Designing a minibinder against small ubiquitin-related modifier

The target is small ubiquitin-related modifier, from Theria.

Target sequence: MADEKPKEGVKTENNYHINLKVAGQDGSVVQFKIKRHIPLSKLMKAYCERQGLSKRQIRFRFDGQPINETDTPVQLEMEDEDTIDVFQQQTGGVY

Starting binder: NEEEEGLPGPEFRYILDDGQYYIPMAYARSPDEMPYVELRRREGRAVATVVLGRRSLTVPFPNARNMSDDEIVDYAVREFIRRVLQ

The two are predicted to dock like this:
């Protein structure tokens, strides 16, 4: 009768951390834990700082879609262990 | 065994800018200081390093086997506020 699945009402998607991987084109992966309601811009900023990169020179995508400054994991329906992809933007140094 | 300074690099970086792990921005010396924790786990042990700008505290957990990541981070942040910021 009762579902074996945990009650959906006890999940804390907005308050629990999820694990996200940020994958670069060079095969690098940096792992973050972030609460589902925190803007992904904070994660992107931390990634750029760690990698020594300008946010202007790279793009972040989830499921092929650009991540906006105000997007949150819950808004993008991210699940635990999801991957954010990073792509180089070749606009600054190309002749 | 000795303290595990040789643990692999951080397993996770926790973004602390939320209501649960709040570090009052009054402690930040510039708007560029973003608080975070780097957590490493190995063989039932853990080490958490809390960072705010140039100030940091590394907190070892010799037996973290039954501690959640949230419990470790919460304890380390409270110690950072008490021992480094206050």
């Amino acid at each position: 009768m009762a579902d074996e699945k945990p009650k959906e009402g006890v999940k804390t998607e907005n308050n629990y951390h999820i694990n996200l991987k940020v994958a670069g084109q060079d095969g690098s992966v940096v792992q973050f834990k972030i609460k589902r309601h925190i803007p992904l811009s904070k994660l992107m900023k931390a990634y750029c700082e760690r990698q020594g990169l300008s946010k202007r020179q790279i793009r972040f995508r989830f499921d092929g879609q650009p991540i906006n400054e105000t997007d949150t994991p819950v808004q993008l329906e991210m699940e635990d262990e999801d991957t954010i992809d990073v792509f180089q933007q070749q606009t600054g140094g190309v002749y | 065994n000795e303290e595990e300074e040789g643990l692999p690099g951080p397993e996770f970086r926790y973004i602390l800018d939320d209501g649960q792990y709040y570090i009052p921005m009054a402690y930040a010396r510039s708007p560029d200081e973003m608080p975070y924790v780097e957590l490493r786990r190995r063989e039932g042990r853990a080490v958490a390093t809390v960072v705010l700008g140039r100030r940091s505290l590394t907190v070892p957990f010799p037996n973290a086997r039954n501690m959640s990541d949230d419990e470790i981070v919460d304890y380390a942040v409270r110690e950072f506020i008490r021992r480094v910021l206050q």

Every verdict on binding here rests on a computed assessment of a predicted structure, and nothing is measured.

1. What happens with R13E in the binder's first strand and Q20W in its first helix? The starting design, our initial parent sequence, has no reliable placement on the target, so neither old residue has assignable contacts. The variant scores below it and is dropped. Its placement is also uncertain, leaving the loss unexplained.

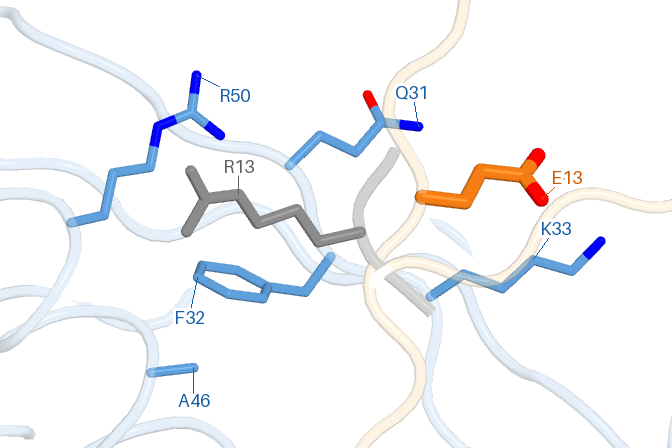
R13E near target Q31, F32, K33, A46 and R50, with the old side chain gray, the new one orange and target residues blue. The close-ups each come from a single predicted structure, whose polar contacts are dashed; the discussion ignores those that don't recur across predictions.

2. How do F12V in the first strand and D18E in the first helix fare? Neither old residue has a known partner. The variant scores about level with the parent sequence, which stays. A smaller hydrophobic side chain and a longer acid still give no dependable pose.

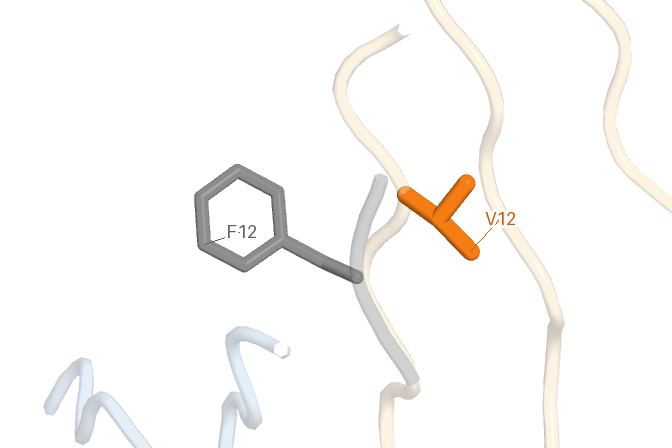
F12V, with the old binder laid onto the new pose and no target residue near enough to draw.

3. What follows from D69M and D70L in the second helix? Both replace acids of unknown contacts with hydrophobic residues. The result is a predicted loss, and both aspartates stay. The binder remains unplaced, so contacts offer no reason.

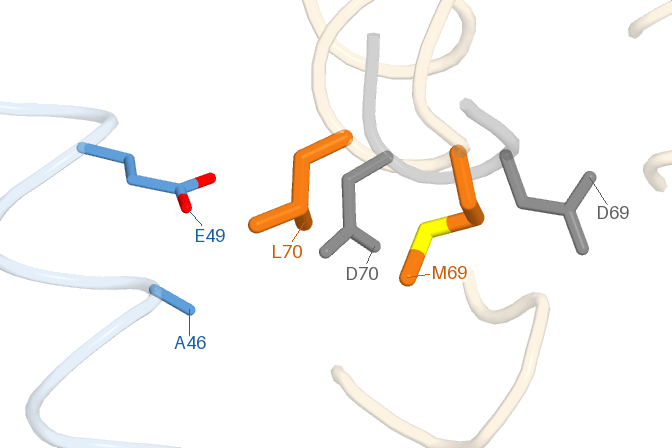
D69M and D70L near target A46 and E49, with the old binder laid onto the new pose.

4. What about Y14N in the first strand, with D18E and Y21P in the first helix? Again the old residues have no defined partners. This variant scores below the parent sequence and is set aside. Proline may disturb the helix, but without a trustworthy pose that is a guess.

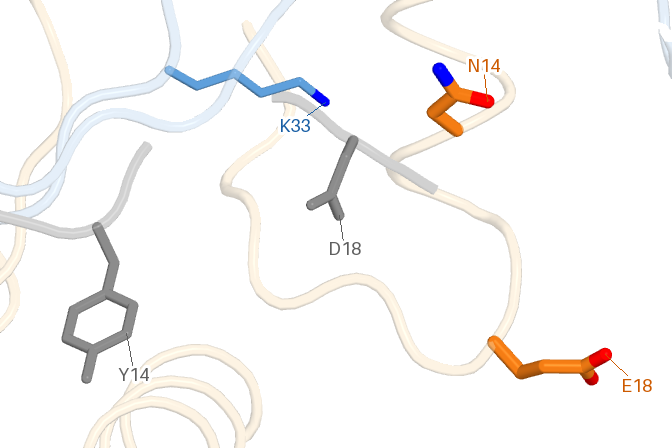
D18E and Y14N with target K33, the old binder laid onto the new pose.

5. How does the binder respond to F12V and R13I in the first strand, plus R41H in the second? None of the old residues has established contacts. The predicted gain is large, and this becomes the parent sequence. Binder I13 forms backbone hydrogen bonds with target Q31 and K33 and rests against F32 and R50. Binder V12 lies against target Q31 and K33, while binder H41 has no lasting partner. Valine and isoleucine favor strands and plausibly encourage pairing with the target's strand, though no change is isolated.

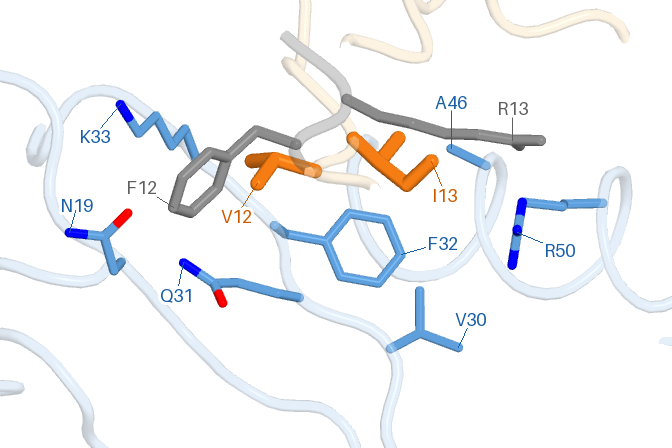
R13I and F12V among target N19, V30, Q31, F32, K33, A46 and R50.

6. What do the loop changes I15F and E33Q do? Binder I15 nestles among target F32, I34, K42 and L43 and shares a backbone hydrogen bond with K33; binder E33 grazes target E49. The variant scores far below the parent sequence and is discarded. It has no reliable pose, perhaps because phenylalanine is too bulky for that hydrophobic groove, although E33Q may contribute.

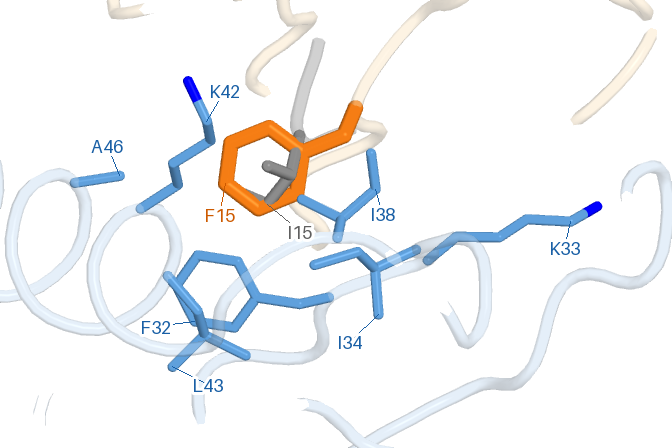
I15F among target F32, K33, I34, I38, K42, L43 and A46.

7. What comes of E11N and D17S in loops, with D18Y in the first helix? Binder E11 forms a salt bridge with target R50, binder D17 bridges to target K35 and touches I38, and binder D18 brushes target K42. A predicted loss leaves the parent sequence in place. Binder N11 still meets target R50, but binder S17 only skims its partners and Y18 has none. The pose shifts, loosening binder M34 from target K45 and E49, while binder Y36 gains a hydrogen bond to that glutamate. Removing acids beside a basic surface is a likely cost.

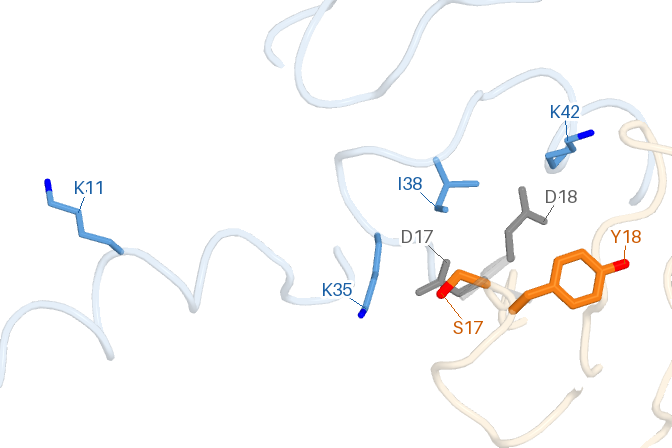
D17S and D18Y near target K11, K35, I38 and K42.

8. Where do E11D in a loop and A76S in the second helix lead? Binder E11 pairs with target R50, while binder A76 makes no steady contact. The variant scores above the parent sequence and replaces it. Binder D11 merely grazes target Q31, and binder P10 now settles against target R50. The old salt bridge appears dispensable, possibly because this packing compensates.

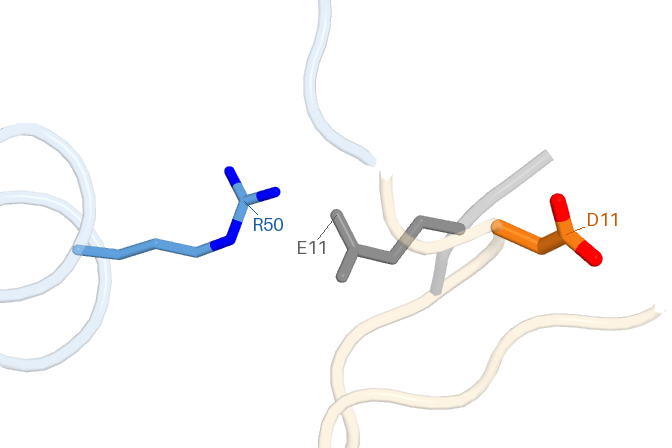
E11D beside target R50.

9. What is the effect of the loop changes D17T and G53L? Binder D17 lies against target K35 and I38, pairing its charge with the lysine; binder G53 has no regular partner. The predicted loss is large, and neither change is kept. Binder T17 touches both target residues, but the salt bridge disappears and the pose moves. The missing charge may matter, as may losing a flexible glycine.

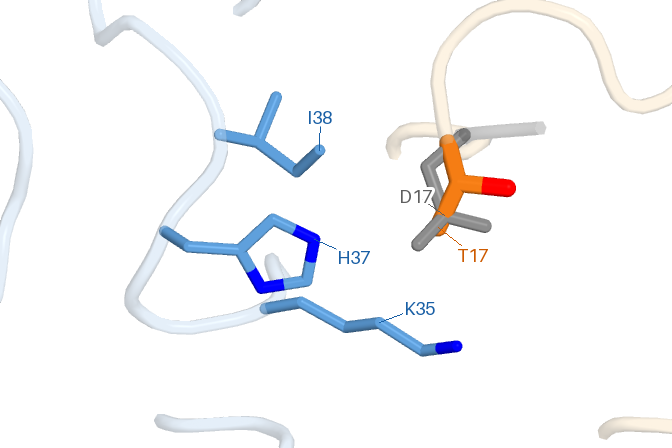
D17T near target K35, H37 and I38.

10. What if D17T comes with E38Q in the second strand? The old acids form salt bridges with target K35 and R50, respectively. This variant scores far below the parent sequence and is dropped. In a shifted pose, binder T17 meets target I38, binder Q38 hardly reaches target R50, and binder Y14 leaves target H17. Each variant lacking binder D17 has lost ground, suggesting its charge matters, though it never changes alone.

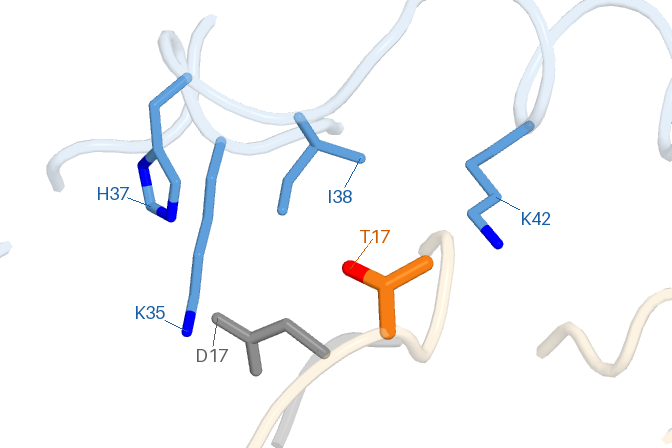
D17T near target K35, H37, I38 and K42.

11. How do the strand changes I13W and E38W compare? Binder I13 pairs with the target's strand and contacts its V30, F32 and R50; binder E38 bridges to that same arginine. A large predicted loss rules the pair out. No dependable pose remains, suggesting that one or both tryptophans crowd the interface.

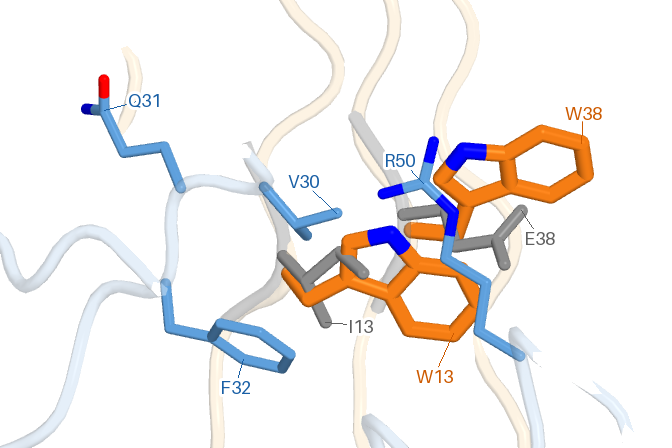
I13W and E38W near target V30, Q31, F32 and R50.

12. What results from D11P in a loop and Y21E in the first helix? Binder D11 lightly touches target Q31, and binder Y21 has no stable contact. There is a predicted gain, and both changes carry forward. Binder P11 skims target Q31 and R50, and binder E21 has no steady partner. Binder P10 and V12 lose their packing against target R50 and K33, respectively. The contacts do not explain the gain; proline might stiffen the approach to the strand.

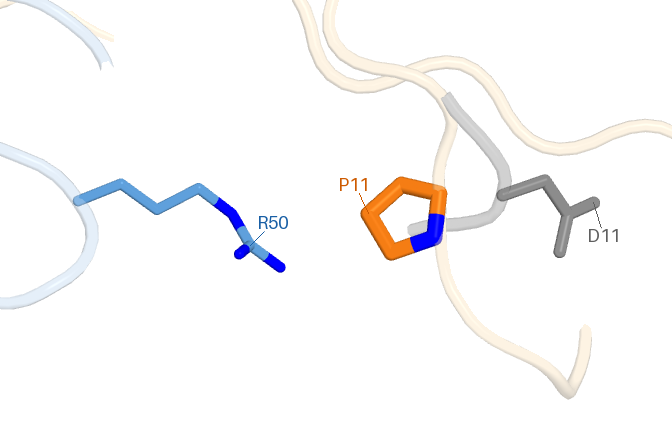
D11P beside target R50.

13. What do I13Q in the first strand and M34Y in a loop bring? Binder I13 pairs with the target's strand and leans on its F32 and R50; binder M34 lies along target K42 and K45. Scoring far below the parent sequence, the variant is rejected. It cannot be placed reliably. Polar glutamine probably suits target F32 poorly, though the bulky tyrosine could also interfere.

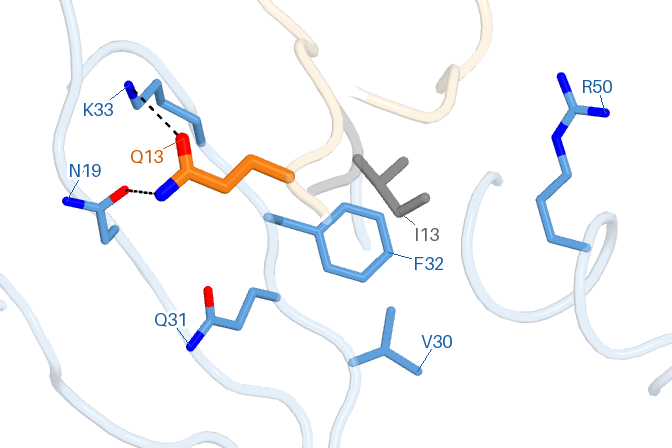
I13Q among target N19, V30, Q31, F32, K33 and R50.

14. How do Y22N in the first helix and E38L in the second strand turn out? Binder Y22 has no persistent contact, and binder E38 forms a salt bridge with target R50. The variant scores above the parent sequence and takes its place. Binder L38 rests against target R50, while binder N22 stays unengaged. Binder I13 adds packing with target V30, and binder Y36 with target E49. Leucine against the arginine's hydrocarbon stretch may allow a closer fit, though Y22N could share the credit.

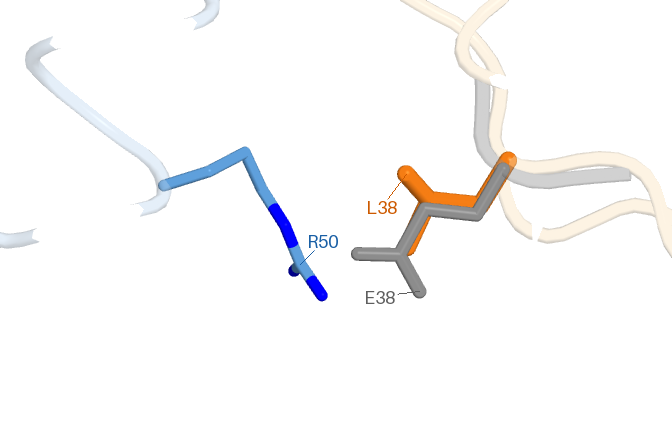
E38L beside target R50.

15. What happens with Y36K and L38E in the second strand? Binder Y36 covers target A46, E49 and R50, and binder L38 also meets that arginine. The outcome is a large predicted loss, so the parent sequence stands. Binder E38 regains its salt bridge, but binder K36 only brushes target E49. Binder P31 loses its hydrogen bond to target K45, and binder M34 leaves target A46. Charge pairing seems a poor substitute for broad packing against this helix.

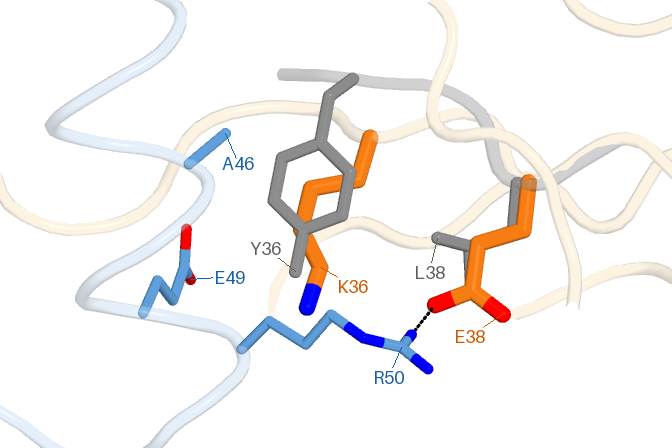
Y36K and L38E near target A46, E49 and R50.

16. What follows from the loop changes P31G and E33M? The backbone of binder P31 hydrogen-bonds to target K45, which binder E33 just reaches. The variant scores far below the parent sequence and is not kept. Its pose is uncertain. Glycine may slacken a loop that proline holds in shape, and losing an acid near lysine may add to the cost.

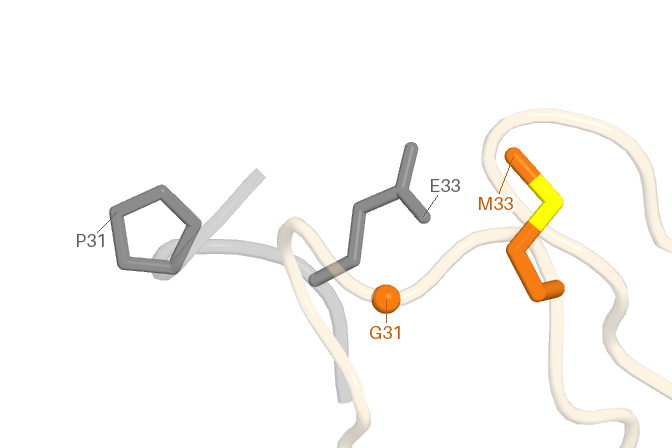
E33M and P31G, with the variant laid onto the earlier pose and no target residue near enough to draw.

17. How do the strand changes V12P and L38Y fare? Binder V12 sits against target Q31 and F32, and binder L38 against target R50. The predicted loss is large, and both are discarded. Binder P12 touches target Q31 and K33, and binder Y38 still meets target R50, so contacts explain little. Proline may distort the pairing strand, or tyrosine may fit less well than leucine.

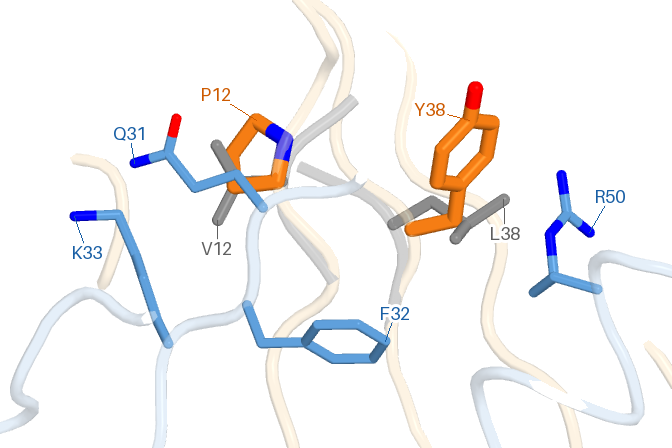
V12P and L38Y near target Q31, F32, K33 and R50.

The best design overall is variant 14, which scores far above the start and has a confidently predicted interface. It carries E11P, F12V, R13I, Y21E, Y22N, E38L, R41H and A76S.

Final binder: NEEEEGLPGPPVIYILDDGQENIPMAYARSPDEMPYVLLRHREGRAVATVVLGRRSLTVPFPNARNMSDDEIVDYSVREFIRRVLQ

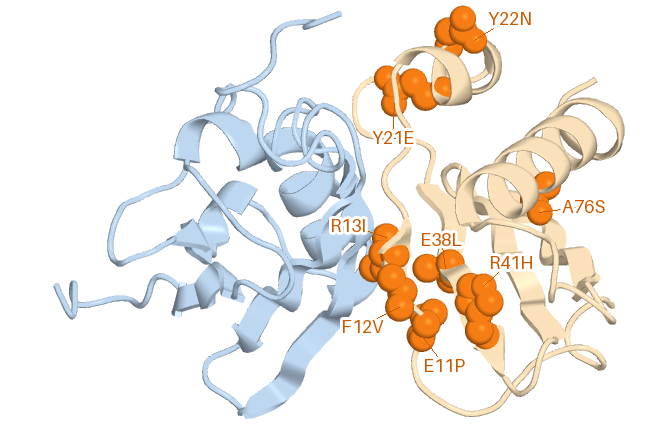
The final complex, with the target pale blue, the binder pale orange and side chains that differ from the start as orange spheres.

The predictions favor a binder strand that pairs with the backbone of target Q31 and K33. Branched hydrophobic side chains suit binder positions 12, 13 and 15, all touching target F32, while binder Y14 hydrogen-bonds to target H17. Along the target's helix, from K42 to R50, they favor packing by binder M34, Y36 and L38, supported by the backbone of binder P31.

Around this core, the model places acids beside lysines: binder D17 with target K35, binder D18 and E21 with target K42, and binder D69 with target K33. Target R50 appears content with packing in place of a salt bridge. Although changes always come in groups, the predictions argue against large aromatics at binder 13, 15 or 38, polar residues at 13, proline at 12, glycine at 31, lysine at 36 and removal of the acid at 17.